# Substitutions in a minibinder against a RelE/ParE family toxin

The starting design was an 82-residue minibinder that laid its first and third helices against a largely helical face of the target, a type II toxin-antitoxin system RelE/ParE family toxin from Anaerolineae.

Target sequence: MAQEVRSVKYRVVYTPQAEKSLEKLADKAPQIAKDILGKIEWLAEKTDEIHHERLRGHRDFSLHCGQYRILYLWDRKGGKIIIELIGKHDEVYHKLRR

Starting design: QEEREEDEEEEGEGYFGFDLMEAFFEAIEREPPKDPAKAERKANRQLEEMRRRGFSDTTVKIVKIIFQKQIKRVLKRRRRRR

This is the structural model for those sequences.
């Protein structure tokens, strides 16, 4: 019969840094914040089905939303997606290079 | 005052009520509320529903800010057009 629809949904956990970034966006550009939230929730529902783009030399993965990037960790054993950084392309990559 | 609530169909459950958030966001754009207090009461009902569906406190907090800003934005724009 029908099966395989029992994929596990991942929990979304935000670091304080990512939470603050999203709060600022919600305040200044609520439409962008809504789109980013939608992308994050899509990620949490489809985690086991999608292709995850890994940053070279880092354990982090990256998700695109317009000009913004969402950096996250994929904790497969714990069933969690940890959102580490949200920001425009240059901002997040600059932080990774220090 | 009779809110014909339509329990859309929360069986299954793919999206943690996220489409309800988007529907609310777009509805106030399409039909800006005349009464901000009524708009906020509707927003609070959506936030409570999101909590019941298991969204984290962080997600609900962010959505609350999004709703508040959208309500203010459409009310400002409505006044400028009049």
């Amino acid at each position: 019969m029908a099966q395989e629809v029992r994929s596990v949904k991942y929990r979304v956990v935000y670091t304080p840094q990512a939470e603050k970034s999203l709060e600022k966006l919600a305040d200044k550009a609520p439409q962008i914040a809504k789109d980013i939230l939608g992308k994050i929730e899509w990620l949490a529902e489809k985690t086991d089905e999608i292709h995850h783009e890994r940053l070279r030399g880092h354990r982090d993965f990256s998700l695109h939303c317009g000009q913004y990037r969402i950096l996250y960790l994929w904790d497969r054993k714990g069933g969690k997606i940890i959102i580490e950084l949200i920001g425009k392309h240059d901002e997040v990559y600059h932080k990774l290079r220090r | 005052q009779e809110e014909r609530e339509e329990d859309e169909e929360e069986e299954g459950e793919g999206y943690f009520g996220f489409d309800l958030m988007e529907a609310f966001f777009e509805a106030i754009e399409r039909e800006p509320p005349k009464d901000p207090a009524k708009a906020e009461r509707k927003a609070n009902r959506q936030l409570e529903e999101m909590r019941r569906r298991g969204f984290s406190d962080t997600t609900v907090k962010i959505v609350k800010i999004i709703f508040q800003k959208q309500i203010k934005r459409v009310l400002k724009r409505r006044r400028r057009r009049r």

On binder helix 1, Phe18 rested against target Leu37, Gly38 and Glu41, while Met21, Glu22 and Phe25 gathered around target Lys34. On helix 3, Ile62, Ile65 and Ile66 covered a patch including target Leu22, Ala26, Ala33 and Leu37. Alongside, binder Lys61 formed salt bridges with target Glu19 and Glu23, as did binder Lys69 with target Asp27.

All structures and binding changes were computed, and none was measured experimentally. Each round altered the incumbent, the best binder so far, and its substitutions were carried forward only if the variant took the incumbent's place. Residues belong to the binder unless assigned to the target.

## Round 1

Changing phenylalanine 55 to serine and isoleucine 65 to tryptophan made the design bind worse in the prediction. Ser55 replaced ring packing against target Glu41 with a hydrogen bond. Trp65 met the same target Glu23 and Ala26 as the smaller isoleucine, while Glu22 lost its salt bridge to target Lys34. The added bulk apparently offered little in return.

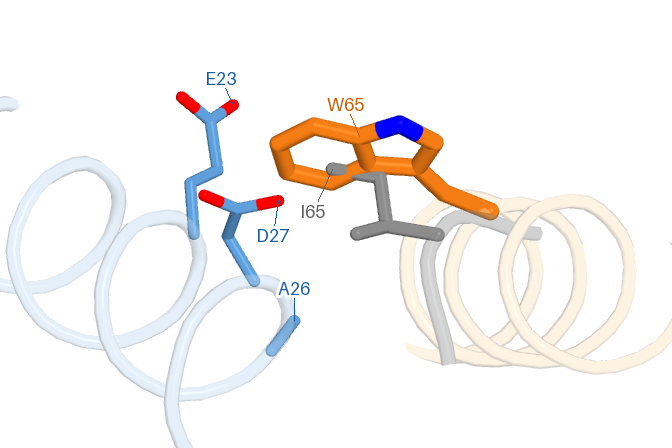
Isoleucine 65 (gray) to tryptophan (orange), with target Glu23, Ala26 and Asp27 (blue). In every panel, a dashed line is a polar contact in that particular model; only those that persist from model to model count as bonds in the text.

## Round 2

Substituting tyrosine 15 to arginine, phenylalanine 55 to tyrosine, threonine 58 to arginine and threonine 59 to serine seemed to hurt predicted binding. Arg15 and Arg58 formed salt bridges with target Glu41 and Glu19, respectively, but Arg15 also approached the positive target Lys9. The binder shifted, and positions 55 and 59 fell out of steady contact. Repulsion and lost packing may have outweighed the new charge pairs.

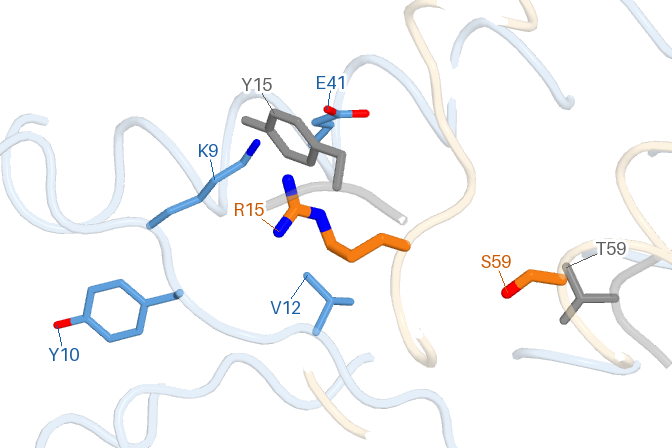
Tyrosine 15 to arginine and threonine 59 to serine near target Lys9 and Glu41, with the old binder overlaid on the new pose.

## Round 3

In the model, glutamate 13 to arginine, tyrosine 15 to glutamine, phenylalanine 18 to histidine and phenylalanine 55 to leucine appeared to leave binding about the same. His18 gave up packing around target Gly38 and hydrogen-bonded to target Lys34, while Arg13, Gln15 and Leu55 only grazed the surface. In the shifted pose, backbone hydrogen bonds linked residues 16 to 18 with target Glu41, possibly offsetting the lost aromatic contacts. The incumbent stayed.

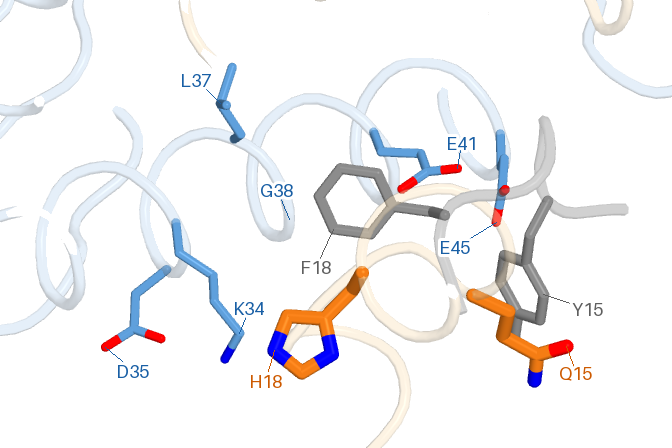
Phenylalanine 18 to histidine and tyrosine 15 to glutamine, with target Lys34, Gly38, Glu41 and Glu45.

## Round 4

Under tyrosine 15 to asparagine, phenylalanine 16 to leucine, phenylalanine 25 to tyrosine and arginine 52 to lysine, predicted binding was better. Tyr25 kept the ring against target Gln31 and Lys34 and added hydrogen bonds to that glutamine's side chain and backbone. Position 15 loosened from target Glu45, position 16 left target Lys9, and position 52 remained out of contact. The added hydroxyl was a plausible cause, though it was not tested alone. This variant became the incumbent.

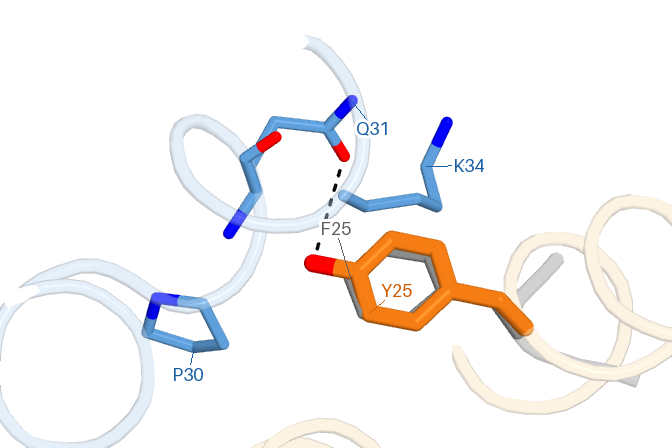
Phenylalanine 25 to tyrosine, with target Pro30, Gln31 and Lys34.

## Round 5

Changing glutamate 26 to arginine, phenylalanine 55 to leucine, threonine 59 to arginine and isoleucine 66 to threonine was predicted to make the design bind far worse. The variant could not be placed reliably, so only the old contacts offered clues. Glu26 had paired with target Lys34, which arginine might repel, and Ile66 had covered target Ala26, Pro30 and Ala33, a nonpolar surface probably less suited to threonine.

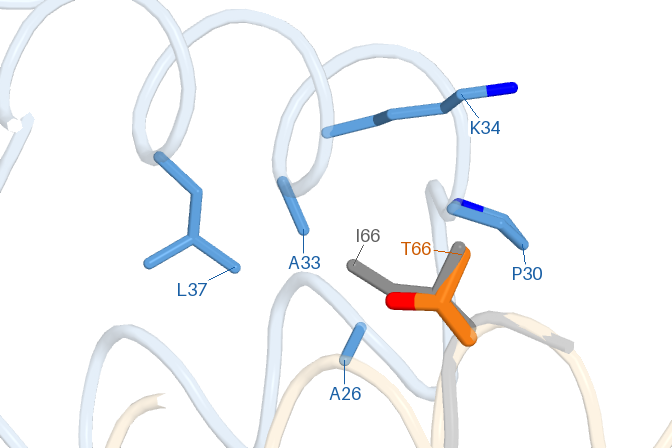
Isoleucine 66 to threonine, with target Ala26, Pro30, Ala33 and Lys34.

## Round 6

Glutamate 13 to arginine with isoleucine 66 to glycine seemed to hurt modelled binding severely. Position 13 had no stable contact before or after. Gly66, lacking a side chain, merely brushed target Ala26, and the binder moved, separating Tyr25 from target Gln31. Uncovering the nonpolar patch beneath Ile66 was the likelier cause.

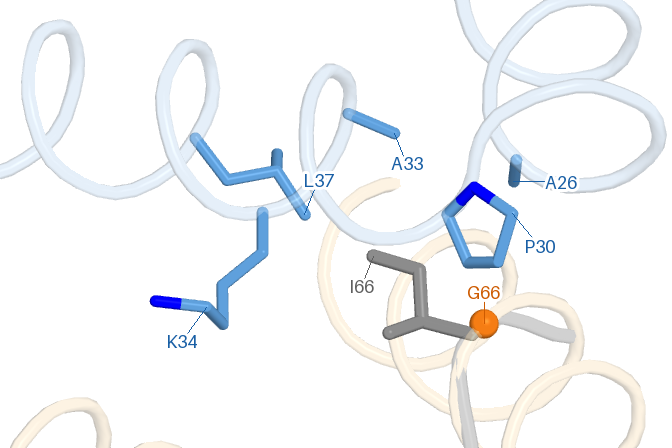
Isoleucine 66 to glycine, with target Ala26, Pro30, Ala33 and Lys34.

## Round 7

In the model, glutamate 13 to arginine and tyrosine 25 to glutamate appeared to leave the design worse at binding. Glu25 formed a salt bridge with target Lys34, but Glu22 lost its own as the pose changed, and Arg13 made only glancing contact. The variant apparently swapped one charge pair for another while sacrificing the tyrosine's packing and its hydrogen bonds to target Gln31.

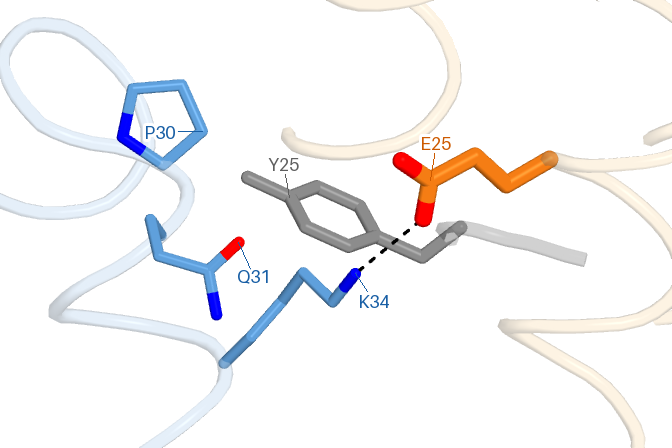
Tyrosine 25 to glutamate, with target Pro30, Gln31 and Lys34.

## Round 8

Under glycine 14 to tyrosine, tyrosine 25 to phenylalanine, isoleucine 62 to tryptophan and isoleucine 65 to glutamate, computed binding was far worse. The new loop tyrosine met target Trp42, and Trp62 extended its reach to target Tyr14 and Glu19. However, the binder was displaced, Phe25 could not hydrogen-bond to target Gln31, and Glu65 put a negative charge beside target Glu23. Crowding, repulsion and lost hydrogen bonds may all have contributed.

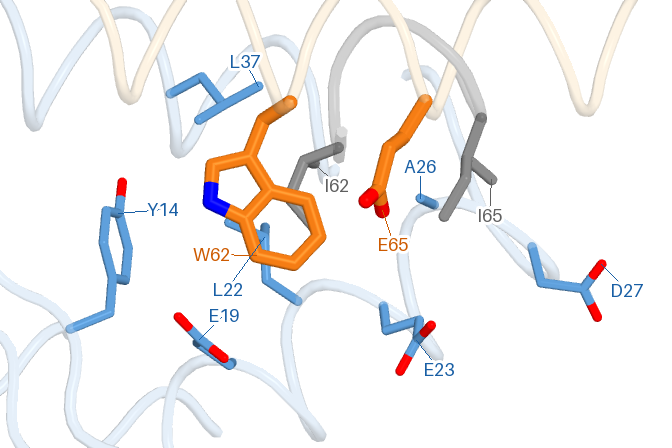
Isoleucine 62 to tryptophan and isoleucine 65 to glutamate, with target Tyr14, Leu22, Glu23 and Ala26.

## Round 9

Changing phenylalanine 18 to glutamate and leucine 20 to isoleucine made predicted binding worse. Position 20 stayed outside the interface. Glu18 only skimmed target Lys34 and Gly38, whereas the ring had lain across target Leu37, Gly38 and Glu41, and the altered pose took Tyr25 off target Gln31. A carboxylate probably suited this partly nonpolar, partly acidic surface poorly.

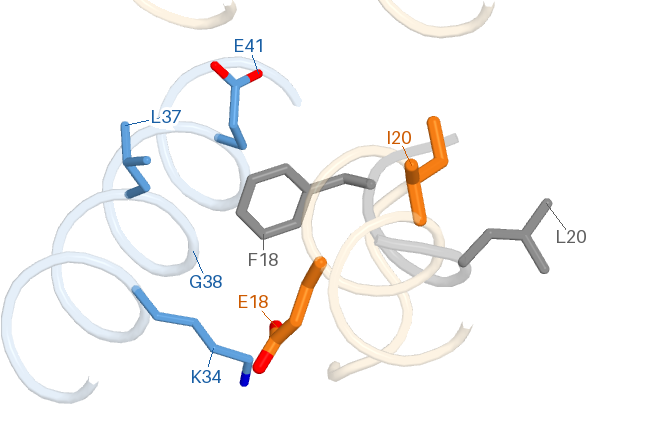
Phenylalanine 18 to glutamate and leucine 20 to isoleucine, with target Lys34, Leu37, Gly38 and Glu41.

## Round 10

Substituting tyrosine 25, isoleucine 62 and isoleucine 66 to tryptophan, together with lysine 69 to aspartate, seemed to hurt predicted binding greatly. No dependable arrangement of the complex emerged. The large rings may not have fitted at positions already in close contact, and Asp69 reversed a charge that had complemented target Asp27.

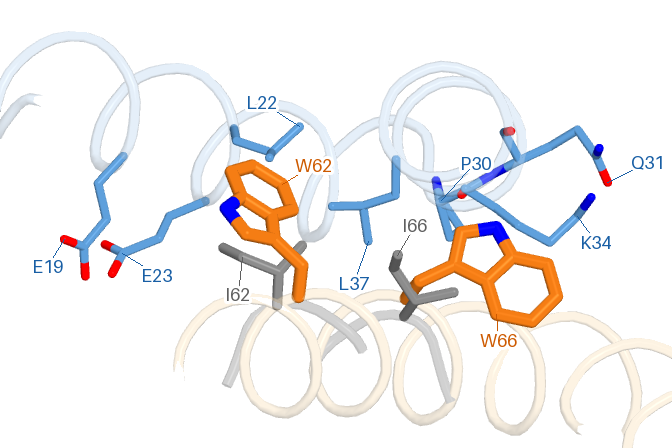
Isoleucines 62 and 66 to tryptophan near target Leu22, Pro30, Lys34 and Leu37, with the variant overlaid on the earlier pose.

## Round 11

In the model, asparagine 15 to tyrosine and isoleucine 62 to leucine appeared to leave a weaker binder. Leu62 met target Leu22, Glu23 and Leu37, just as isoleucine had. Position 15 lost its faint contacts, and Ile66 slipped off target Pro30. These small differences did not clearly explain the result.

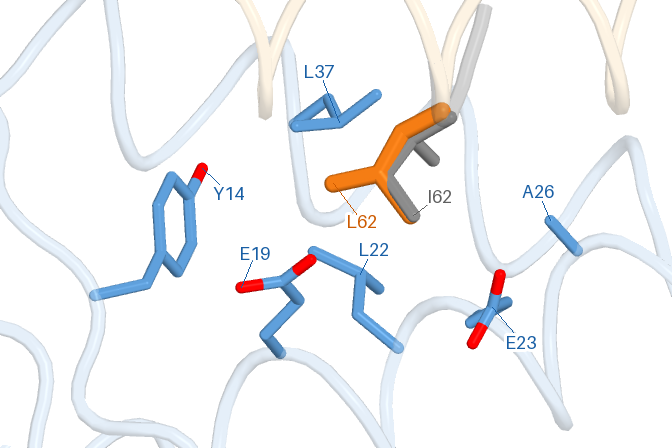
Isoleucine 62 to leucine, with target Leu22, Glu23 and Leu37.

## Round 12

Under glutamate 13 to asparagine, phenylalanine 18 to leucine, tyrosine 25 to phenylalanine and isoleucine 65 to phenylalanine, predicted binding was much worse. Leu18 retained only target Gly38, position 25 lost target Gln31, and Glu22 no longer paired with target Lys34. New contacts from Phe65 to target Asp27 and from Thr59 to target Glu41 apparently could not make up for these losses along helix 1.

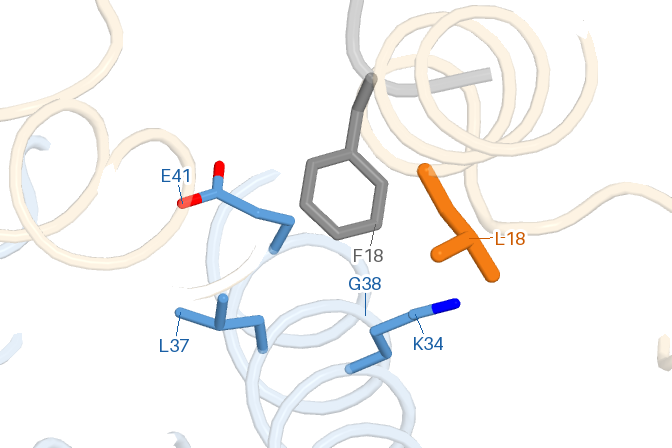
Phenylalanine 18 to leucine, with target Leu37, Gly38 and Glu41.

## Round 13

Changing tyrosine 25 to asparagine and glutamate 26 to glutamine made the design bind worse in the computation. The short Asn25 lost target Gln31 and scarcely reached target Lys34, while neutral Gln26 gave up the salt bridge to that lysine. Losing both the ring against the lysine and a charge opposite it probably loosened this part of the interface.

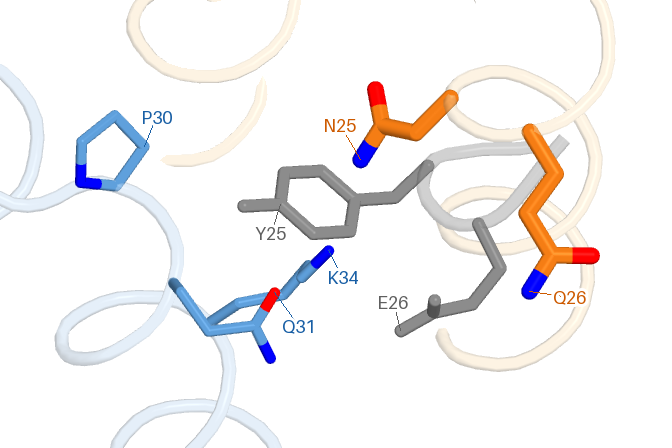
Tyrosine 25 to asparagine and glutamate 26 to glutamine, with target Pro30, Gln31 and Lys34.

## Round 14

Tyrosine 25 to phenylalanine with lysine 69 to leucine seemed to hurt computed binding badly. Phe25 stayed against target Lys34 but lost target Gln31. Leu69 still touched target Asp27, without the salt bridge or the contact with target Pro30, and the binder shifted. Both helices thus lost polar interactions, whose contributions could not be separated.

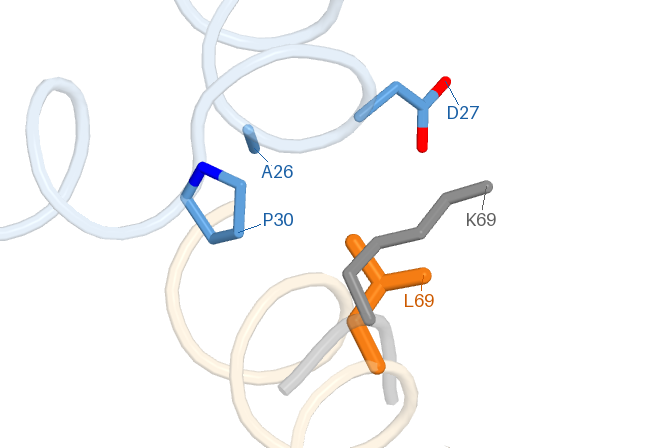
Lysine 69 to leucine, with target Ala26, Asp27 and Pro30.

## Round 15

In the model, proline 32 to alanine and lysine 76 to glutamate appeared to leave the design better at binding. Neither position made steady contact before or after, and although Ile65 regained target Glu23, the interface offered little explanation. Alanine favors helices more than proline does, so an indirect effect through helix 1 was possible. Both substitutions entered the incumbent.

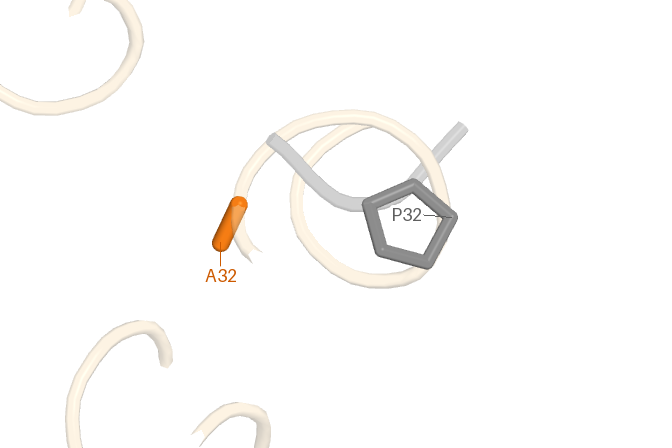
Proline 32 to alanine, with no target residue near enough to be drawn.

## Round 16

Under glutamate 22 to arginine, glutamate 26 to aspartate, threonine 58 to valine and isoleucine 62 to glutamine, modelled binding was far worse. Val58 preserved the threonine's packing, and Asp26 lost only a marginal contact. Arg22 could not form the salt bridge with target Lys34, and Lys61 lost its pairing with target Glu23. Gln62 placed a polar amide against target Leu22 and Leu37, plausibly a costly mismatch.

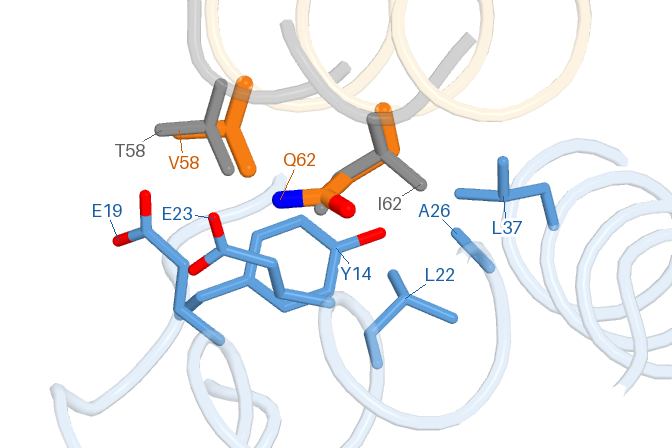
Isoleucine 62 to glutamine and threonine 58 to valine, with target Tyr14, Glu19, Leu22 and Leu37.

## Round 17

Changing phenylalanine 18 to proline, lysine 61 to tyrosine, lysine 69 to glycine and arginine 77 to alanine made predicted binding better, and the variant became the incumbent. In a shifted pose, Pro18 nestled against target Gly38, Glu41 and Trp42, Gly17 made a backbone hydrogen bond to target Glu45, and Met21 reached target Leu37 and Glu41. Proline is well tolerated near the start of a helix and may have helped reseat helix 1.

Tyr61 replaced the lysine's salt bridges with packing and a hydrogen bond at target Glu23, while position 77 stayed clear of the target. Positions 22 and 69 also lost their salt bridges, which suggested that these were dispensable in the new arrangement.

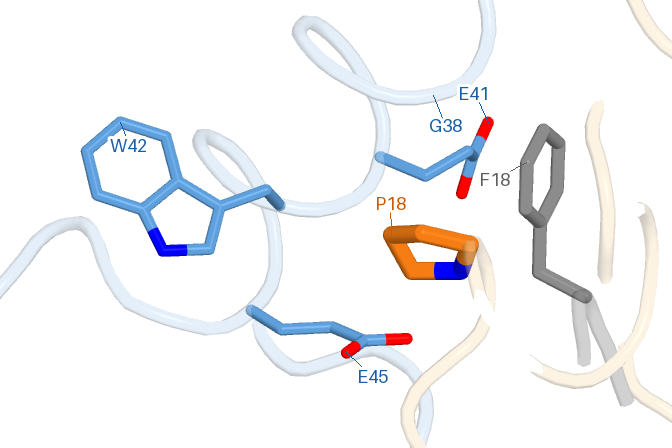
Phenylalanine 18 to proline near target Gly38, Glu41, Trp42 and Glu45, with the old binder overlaid on the new pose.

## Round 18

Substituting arginine 53 to isoleucine, phenylalanine 55 to tyrosine, tyrosine 61 to methionine and isoleucine 66 to methionine seemed to hurt predicted binding sharply. Ile53 made no stable contact, Tyr55 stayed against target Glu41, and Met66 additionally reached target Leu37. However, Met61 lost the hydrogen bond to target Glu23, and the binder moved, pulling Gly17 from target Glu45 and Pro18 from target Gly38 and Glu41. Changes elsewhere had apparently unseated the start of helix 1.

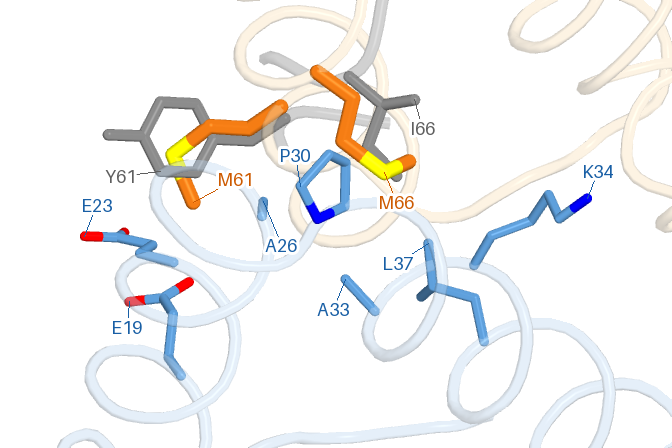
Isoleucine 66 and tyrosine 61 to methionine, with target Glu19, Glu23, Ala26, Ala33 and Leu37.

## Round 19

In the model, leucine 16 to aspartate, threonine 58 to methionine, threonine 59 to arginine and glutamine 70 to aspartate appeared to leave the design far worse at binding. Its position on the target was unresolved. In the incumbent, Thr58 and Thr59 had hydrogen-bonded to target Glu19 and Glu41, where longer side chains may not have fitted. Asp16 might also have been repelled by target Glu45, against which the leucine had rested.

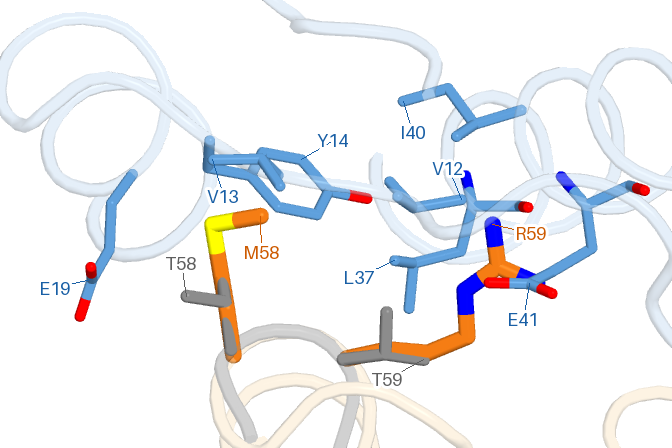
Threonine 58 to methionine and threonine 59 to arginine near target Tyr14, Glu19 and Glu41, with the variant overlaid on the earlier pose.

## The final design and the target's preferences

The best design was the round 17 variant, which also carried the substitutions from rounds 4 and 15. Its interface was modelled with confidence, and it was predicted to bind far better than the starting design.

Final design: QEEREEDEEEEGEGNLGPDLMEAFYEAIEREAPKDPAKAERKANRQLEEMRKRGFSDTTVYIVKIIFQGQIKRVLEARRRRR

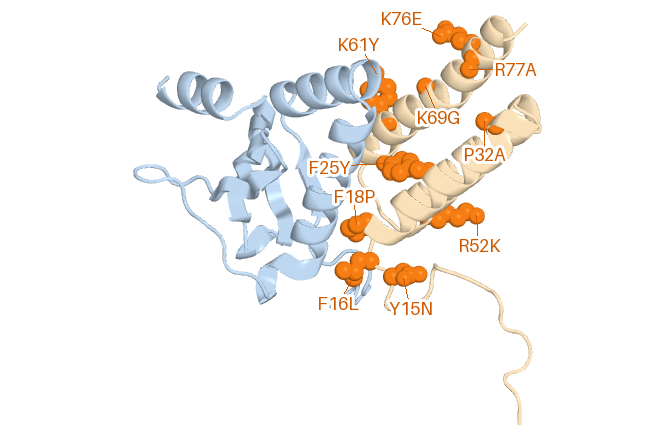
The final complex, with the target pale blue, the binder pale orange and the side chains that differ from the start as orange spheres.

Because substitutions always came in groups, preferences at single positions remained inferences. The predictions favored a nonpolar center on helix 3, with Ile62 over target Leu22 and Leu37, Ile65 over target Ala26, and Ile66 over target Ala26, Ala33 and Lys34. Beside it, the neutral hydroxyl groups of Thr58, Thr59 and Tyr61 hydrogen-bonded to target Glu19, Glu41 and Glu23, respectively, and the Phe55 ring lay against target Glu41.

On helix 1, they favored Gly17 and Pro18 near target Gly38 to Glu45, Met21 over target Leu37, and Tyr25 against target Lys34. Every variant that replaced Tyr25 fared worse, although its hydrogen bonds to target Gln31 did not persist in the final complex.

The predictions disfavored variants with tryptophan or polar residues in place of the central isoleucines, glycine at 66, arginine at 59, or acidic side chains facing the target's acidic residues. New salt bridges did not rescue variants that lost packing. Overall, the predictions favored closely fitted nonpolar side chains bordered by hydrogen bonds to the target's glutamates.